User: What surface does this nanobody cover on its target, a bacterial molybdenum-pterin-binding protein?

Target: MIEAKISFINSHEGINLIEFTNEIQKFYMLSLELDENIKIHQKVNLSFKSTECLIHKERLNTSFINEFYVKIEAIFQGKIITIVRVKNEFCIFEAQISTKAFNNLNLTTNECIYVYINPSSLFIKEYLC

Starting nanobody: QVQLQESGGGLVQAGGSLRLSCTASGRTSSIYDVGWFRQAPGKDREFVAAIILSLGLTDNAGSVKGRFTISRDNAKNTVYLQMNSLKPEDTAVYYCAALLDRDGFSLGDYDYWGQGTQVTVSS

Structure prediction before any mutation:
């Protein structure tokens, strides 16, 4: 889980783009609803599903604007799916991809890569005091 | 609450084999991953191998690849580390550790640790 705080809320006609920050980078969540606890300076744990990860070796200019620069810690390769465990200074998470995609990417342990998360796939797991 | 108990350590001559066991009790259905780690005197604890319990997928440290095999018996809540072609440099206390399920989200450090079992490889 990624600790962050709400730094900006951009709302128009019931559509909300919520900006979060930690000491290192910003994160963006698209939401069609606002919980009463969503306010500037609110601390949260952010998360996303492992199946929602876009992986690339090079930096991309993409609509998936949540960018994570991470090191591959482990590769759990199966016949059909491969799970890539990644880490940086503030998070550790897994990306679940097809083994076909894994083979095409030529990923190796200890390599640094980029992972992208759609704002619509990022969510508040819990509110912190 | 999860408790882990290692067994199967001991003294073995170089070139020999041992099989370590890690038996889990308590809320074992919450365990996502079991890892084996080792620590030699005066050194940092190092990763040896891990298995994702639901999928049976494994990863091994490069230093033990081809010699050590991690496996599971989910019905017994037990994970095994088969250690073949043992070398004196494999001498360490071996720990199993459990990583709890995060629904495929962000992970943390391993949540629960066993007390360790000594493996000594003599030349």
């Amino acid at each position: 889980m990624i600790e962050a705080k709400i730094s900006f809320i951009n709302s128009h006609e019931g559509i909300n783009l919520i900006e979060f920050t930690n000491e290192i980078q910003k994160f963006y969540m698209l939401s069609l609803e606002l919980d009463e606890n969503i306010k500037i300076h609110q601390k949260v744990n952010l998360s996303f599903k492992s199946t929602e990860c876009l992986i690339h070796k090079e930096r991309l200019n993409t609509s998936f604007i949540n960018e994570f620069y991470v090191k591959i810690e482990a590769i759990f390769q199966g016949k059909i799916i491969t799970i890539v465990r990644v880490k940086n200074e503030f998070c550790i998470f897994e990306a679940q991809i097809s083994t076909k995609a894994f083979n095409n990417l030529n990923l190796t342990t200890n390599e640094c890569i980029y992972v992208y998360i759609n704002p619509s796939s990022l969510f508040i797991k819990e509110y912190l005091c | 609450q999860v408790q882990l108990q290692e067994s199967g350590g001991g003294l073995v001559q170089a070139g020999g084999s041992l099989r370590l066991s890690c038996t889990a009790s308590g809320r074992t259905s919450s365990i996502y991953d079991v890892g084996w780690f080792r620590q030699a005197p005066g050194k940092d604890r190092e990763f040896v191998a891990a298995i994702i319990l639901s999928l049976g997928l494994t990863d091994n440290a490069g230093s033990v690849k081809g010699r050590f095999t991690i496996s599971r018996d989910n019905a017994k809540n037990t994970v095994y580390l088969q250690m073949n072609s043992l070398k004196p440099e494999d001498t360490a206390v071996y720990y199993c550790a459990a990583l709890l399920d995060r629904d495929g989200f962000s992970l943390g450090d391993y949540d629960y640790w066993g007390q360790g079992t000594q493996v000594t490889v003599s030349s």

Expert: Mostly strands. CDR1 meets the target's charged Arg85 and Glu94, CDR2 covers a hydrophobic patch around Phe76 and Ile83, and CDR3 reaches Met1, Ser47 to Lys49, Ile92, Phe123 and Lys125. Numbering is sequential along each chain, not an antibody scheme. All structures and binding effects here are computed, and none is measured.

User: Would D59Y be a gain or a loss for binding?

Expert: A large predicted loss. Asp59 in CDR2 rests against the target's Ala74 and Phe76. Tyrosine touches Phe76 and Ile83 instead, and the nanobody sits differently, suggesting that the ring does not fit the original arrangement.

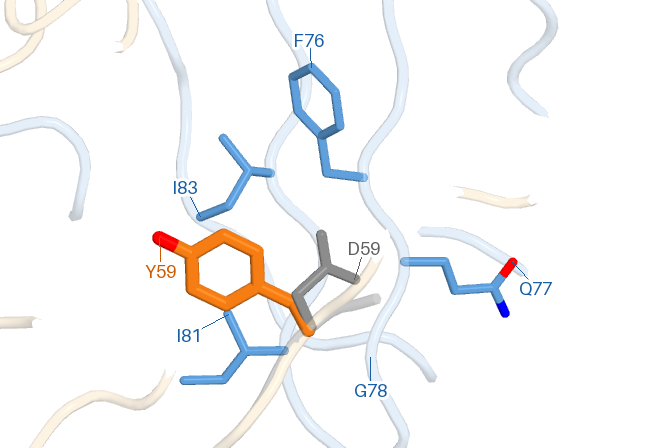
D59Y near target Phe76 and Ile83, with the old binder laid onto the new pose, the old side chain gray, the new one orange and target residues blue. In every panel, a dashed line is a polar contact in that particular model; the discussion ignores those that don't recur across predictions.

User: Give a verdict on D33E: tighter, looser or the same?

Expert: The same, as modelled, so Asp33 stays. Either acid at this CDR1 position forms a salt bridge with the target's Arg85. The longer glutamate also approaches the like charge of target Glu94, and contacts shuffle elsewhere without net benefit.

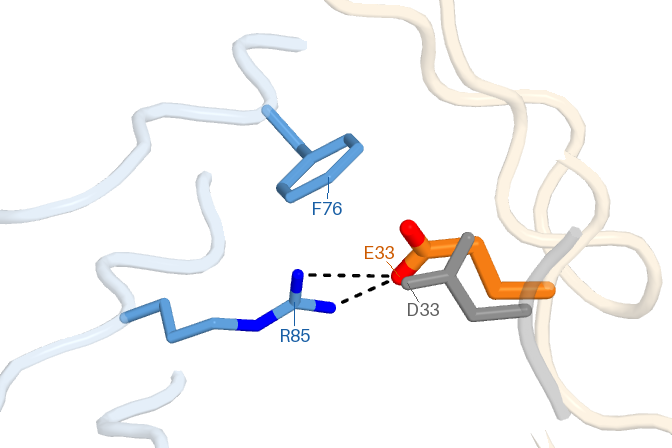
D33E with target Phe76 and Arg85.

User: Label D59I as gain, loss or neutral.

Expert: Loss, and a large one in the prediction. Aspartate lies against the target's Ala74 and Phe76, whereas the isoleucine variant has no reliable placement to interpret. Together with tyrosine, it suggests that this position prefers something small or polar despite its aromatic neighbour.

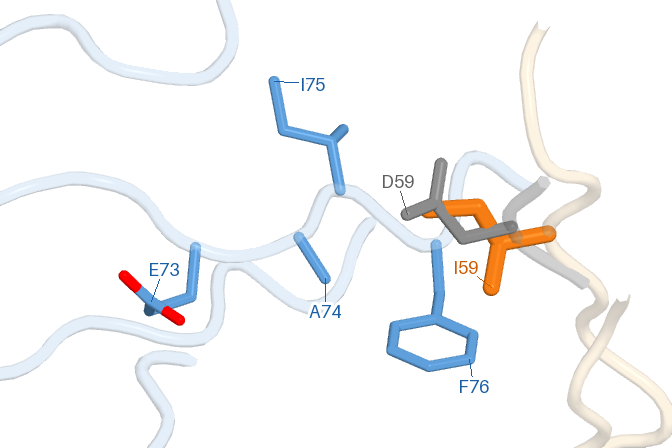
D59I with target Glu73 through Phe76.

User: After S106M, does the binder attach better than before?

Expert: Yes, it is predicted to attach better, and this becomes the best design so far. Ser106 in CDR3 touches the target's Met1 and hydrogen-bonds to its backbone. Methionine gives up that bond but lies against Met1, Ile2, Ser47, Phe48 and Phe93. Burying a long, flexible side chain among these mostly nonpolar residues probably outweighs the lost bond.

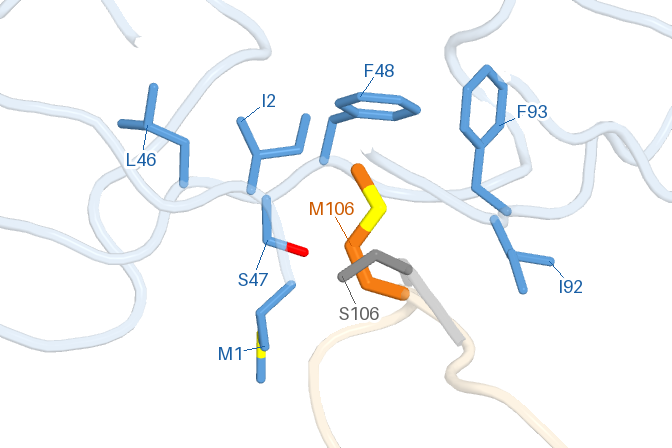
S106M among target Met1, Ile2, Ser47, Phe48 and Phe93.

User: With Met106 in place, would L107W be a gain or a loss?

Expert: A predicted loss. The binder's Leu107 contacts the target's Arg85, Ile92 and Glu94, and its backbone hydrogen-bonds to that of Ile92. Tryptophan keeps the bond but rests on Phe93 and Glu94, perhaps because it is too bulky to settle against Ile92.

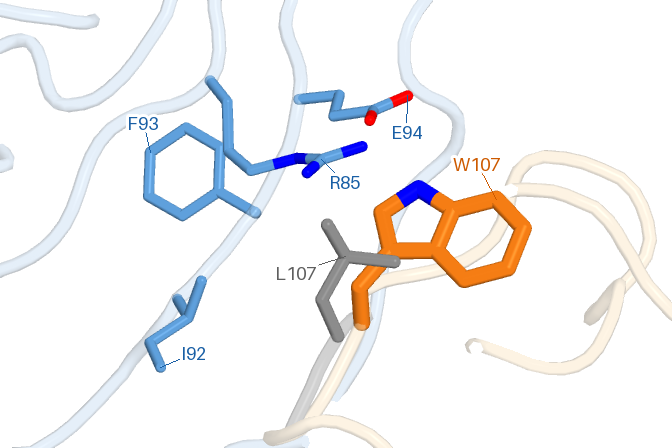
L107W with target Arg85, Ile92, Phe93 and Glu94.

User: Is binding tighter, looser or the same with D109I?

Expert: Looser, by prediction. Asp109 in CDR3 only grazes the target's Lys87 and Ile92, and isoleucine grazes just Ile92. Losing a weak attraction to the lysine may matter, but such faint contacts explain little.

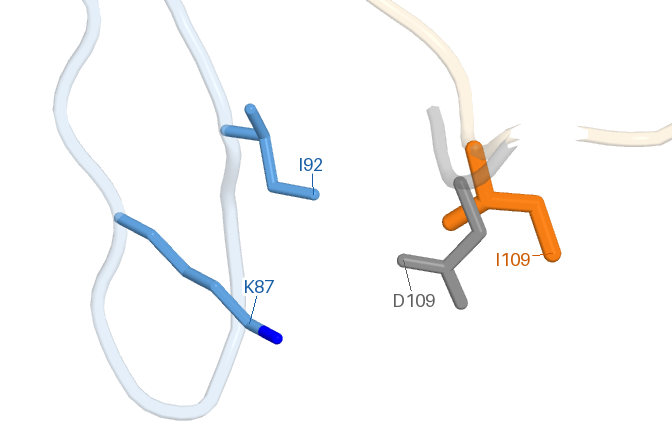
D109I with target Lys87 and Ile92.

User: Is the L107I step a gain, a loss or neutral?

Expert: Neutral in the model, so leucine stays. Isoleucine keeps both the backbone bond and the packing with the target's Ile92, while trading Arg85 and Glu94 for Phe93. Since tryptophan loses that packing, a medium aliphatic side chain against Ile92 may be what counts.

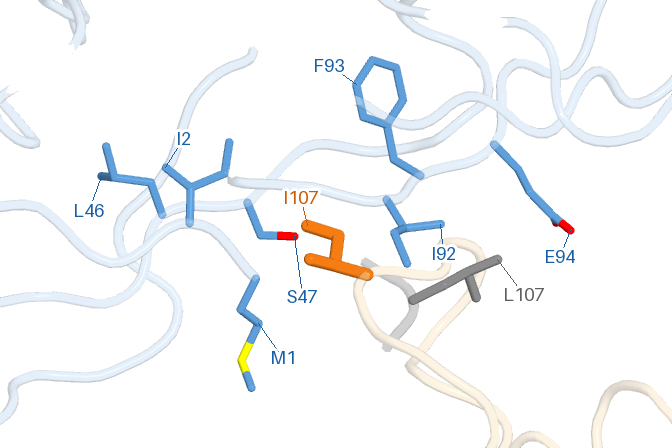
L107I with target Ile92, Phe93 and Glu94.

User: Does L57Y make the binder attach better?

Expert: No, predicted binding is about as before. Leu57 in CDR2 lies on the target's Phe76 and Gly78, and tyrosine adds Gln77 and Ile81, while some CDR3 contacts change. The wider footprint brings no clear advantage, and leucine is kept.

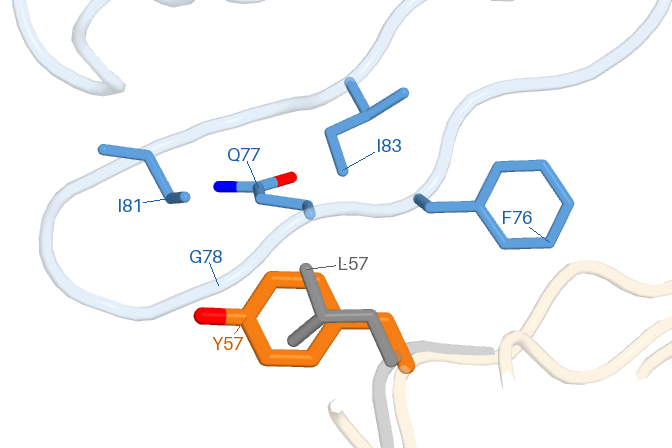
L57Y with target Phe76, Gln77, Gly78 and Ile81.

User: Would G108D be a gain or a loss?

Expert: Neither one, as computed. Glycine and aspartate alike only brush the target's Ile92. The binder's neighbouring Asp109 now leans on Ile92, to no evident effect, so Gly108 remains.

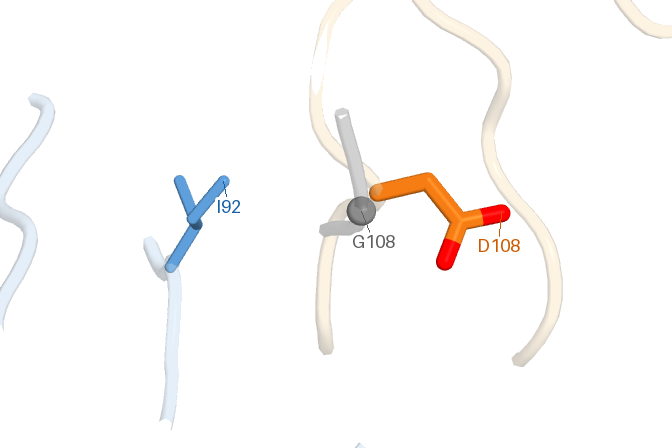
G108D beside target Ile92.

User: What is the verdict on F105L: tighter, looser or the same?

Expert: Tighter in the prediction, so it joins S106M in the best design so far. Phe105 in CDR3 contacts the target's Phe48, Lys49 and Phe123, and leucine exchanges Phe48 for Lys125. Meanwhile, binder Gly104 gains a backbone-to-backbone hydrogen bond with target Ser50, and binder Met106 reaches target Cys91. The smaller side chain may let the loop seat better, though both extra contacts also appear with the neutral L57Y and cannot be the whole explanation.

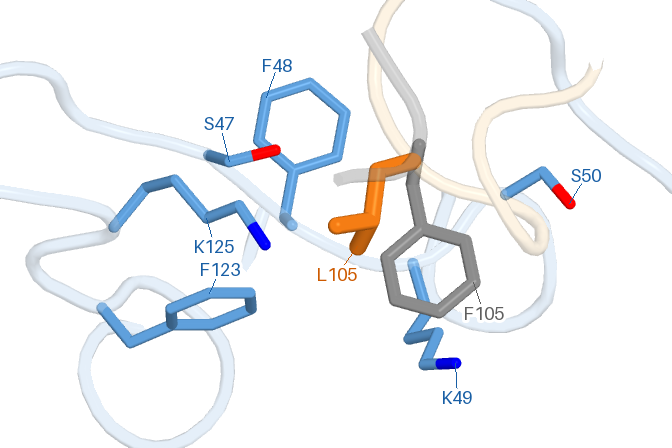
F105L with target Phe48, Lys49, Ser50, Phe123 and Lys125.

User: On that double mutant, label T58M as gain, loss or neutral.

Expert: Neutral, by prediction, and it is not carried forward. Either side chain at this CDR2 position merely skims the target's Ile75, Phe76 and Gln77. The binder's Asp59 picks up a hydrogen bond to the Ile75 backbone without apparent benefit.

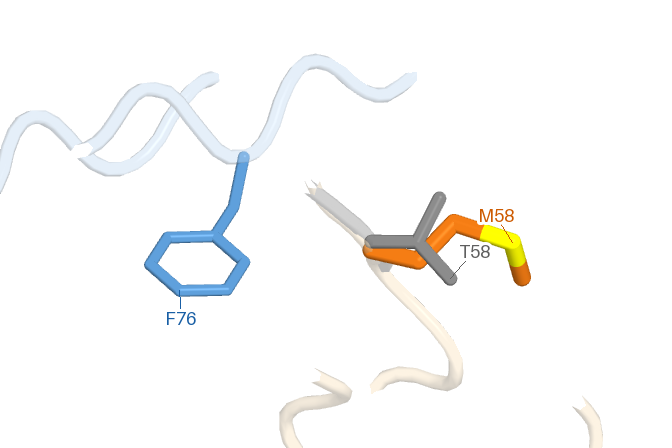
T58M beside target Phe76.

User: Does the binder attach better after Y110E?

Expert: No, it is expected to attach less well. Tyr110 in CDR3 hydrogen-bonds to the target's Arg85, while glutamate makes no lasting contact. An acid might seem a natural partner for arginine, but it probably lacks tyrosine's reach from here.

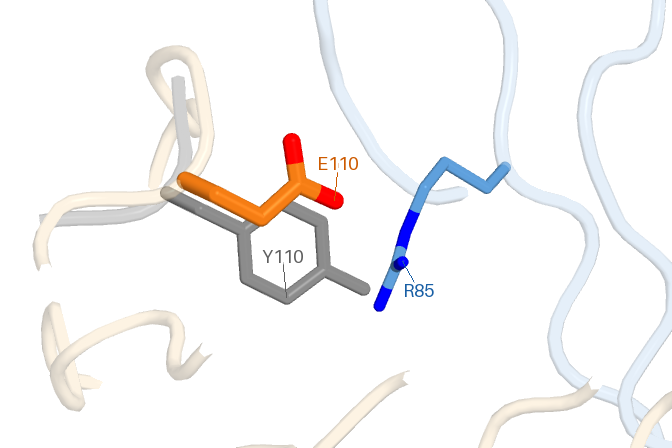
Y110E with target Arg85.

User: Would D103P be a gain or a loss?

Expert: A large computed loss. Asp103 in CDR3 has a backbone hydrogen bond with the target's Lys49, whereas proline only brushes Lys125. Binder Gly104 swaps its bond to target Ser50 for one to Ser47, and binder Leu105 and Met106 lose target Phe123 and Cys91, respectively. Proline's rigid ring likely distorts this whole stretch.

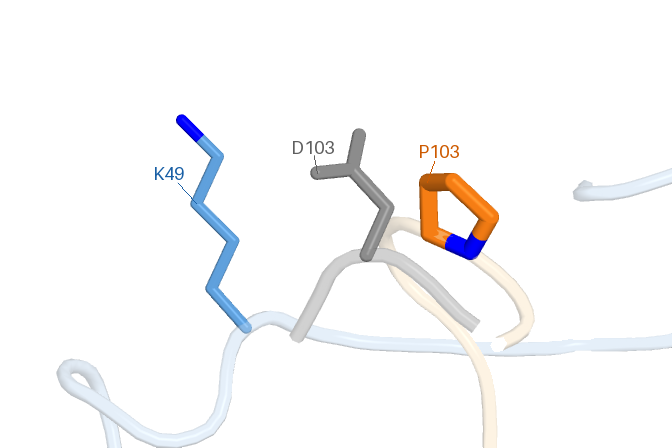
D103P with target Lys49.

User: Tighter, looser or the same for L107P?

Expert: Far looser, as modelled. Leucine's contacts with the target's Arg85, Ile92 and Glu94 shrink to a faint touch on Ile92, and binder Leu105 and Met106 lose target Lys49 and Ser47, respectively. The backbone bond to Ile92, which tryptophan and isoleucine both retain, disappears. Proline has no amide hydrogen to donate, which plausibly explains the severity.

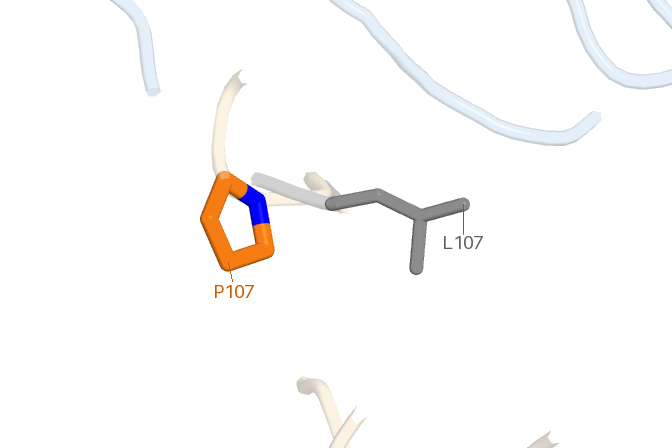
L107P with the old binder laid onto the new pose and no target residue near enough to draw.

User: How would you label T58D: gain, loss or neutral?

Expert: Neutral in the prediction, so threonine stays. Aspartate keeps the glancing contact with the target's Ile75 and Phe76 but not Gln77, and binder Asp59 again bonds to the Ile75 backbone. With both methionine and aspartate tolerated, this side chain seems peripheral.

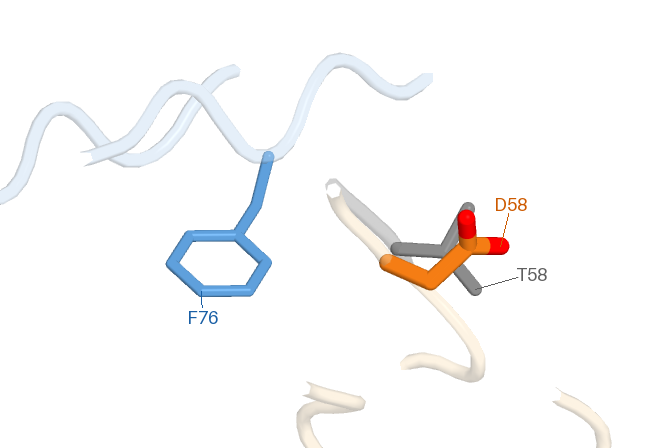
T58D beside target Phe76.

User: After I52Y, does the binder attach better?

Expert: No, it is predicted to attach far less well. Ile52 in CDR2 sits on the target's Phe76 and Ile83. Tyrosine keeps Ile83 but leaves Phe76 and hydrogen-bonds to Arg85 and Glu94, and the nanobody shifts. Although binder Leu55 and Leu57 gain contacts, its Asp33 loses the salt bridge to Arg85, its Ala50 leaves Phe76, and its Tyr32 no longer rests on Glu94. The new bonds apparently cannot repay that disruption.

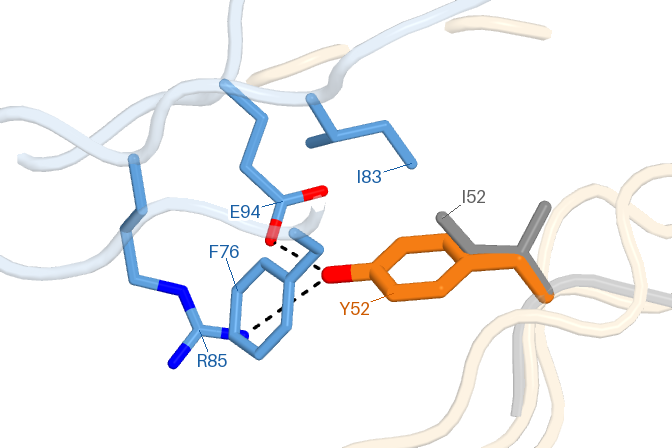
I52Y with target Phe76, Ile83, Arg85 and Glu94, the old binder laid onto the new pose.

User: Which design is best overall?

Expert: S106M+F105L, which has a confidently modelled interface and is predicted to bind better than the start.

Its sequence: QVQLQESGGGLVQAGGSLRLSCTASGRTSSIYDVGWFRQAPGKDREFVAAIILSLGLTDNAGSVKGRFTISRDNAKNTVYLQMNSLKPEDTAVYYCAALLDRDGLMLGDYDYWGQGTQVTVSS

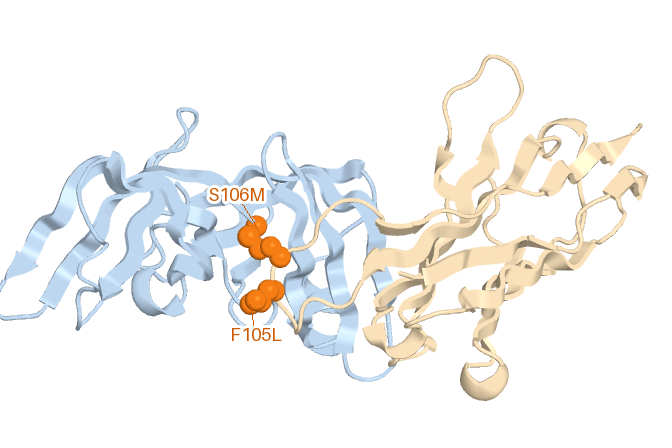
The whole S106M+F105L complex, with the target pale blue, the binder pale orange and the mutated side chains as orange spheres.

User: What does this target want from a binder?

Expert: The predictions favor a CDR3 that combines backbone hydrogen bonds with well-sized nonpolar side chains. That means leucine at 105 against target Lys49 and Phe123, methionine at 106 reaching target Ile2, Phe48 and Phe93, and leucine or isoleucine at 107 against target Ile92. Binder positions 103, 104 and 107 supply the backbone bonds.

They also favor keeping the binder's Ile52 and Asp59 against the target's Phe76 patch, with an acid at 33 and tyrosine at 110 facing target Arg85. Binder Asp109 is worth retaining despite its faint contacts, while 57, 58 and 108 tolerate the mutations tried without improving. What they disfavor is proline at 103 or 107, tyrosine at 52, tryptophan at 107, and larger, more hydrophobic residues at 59.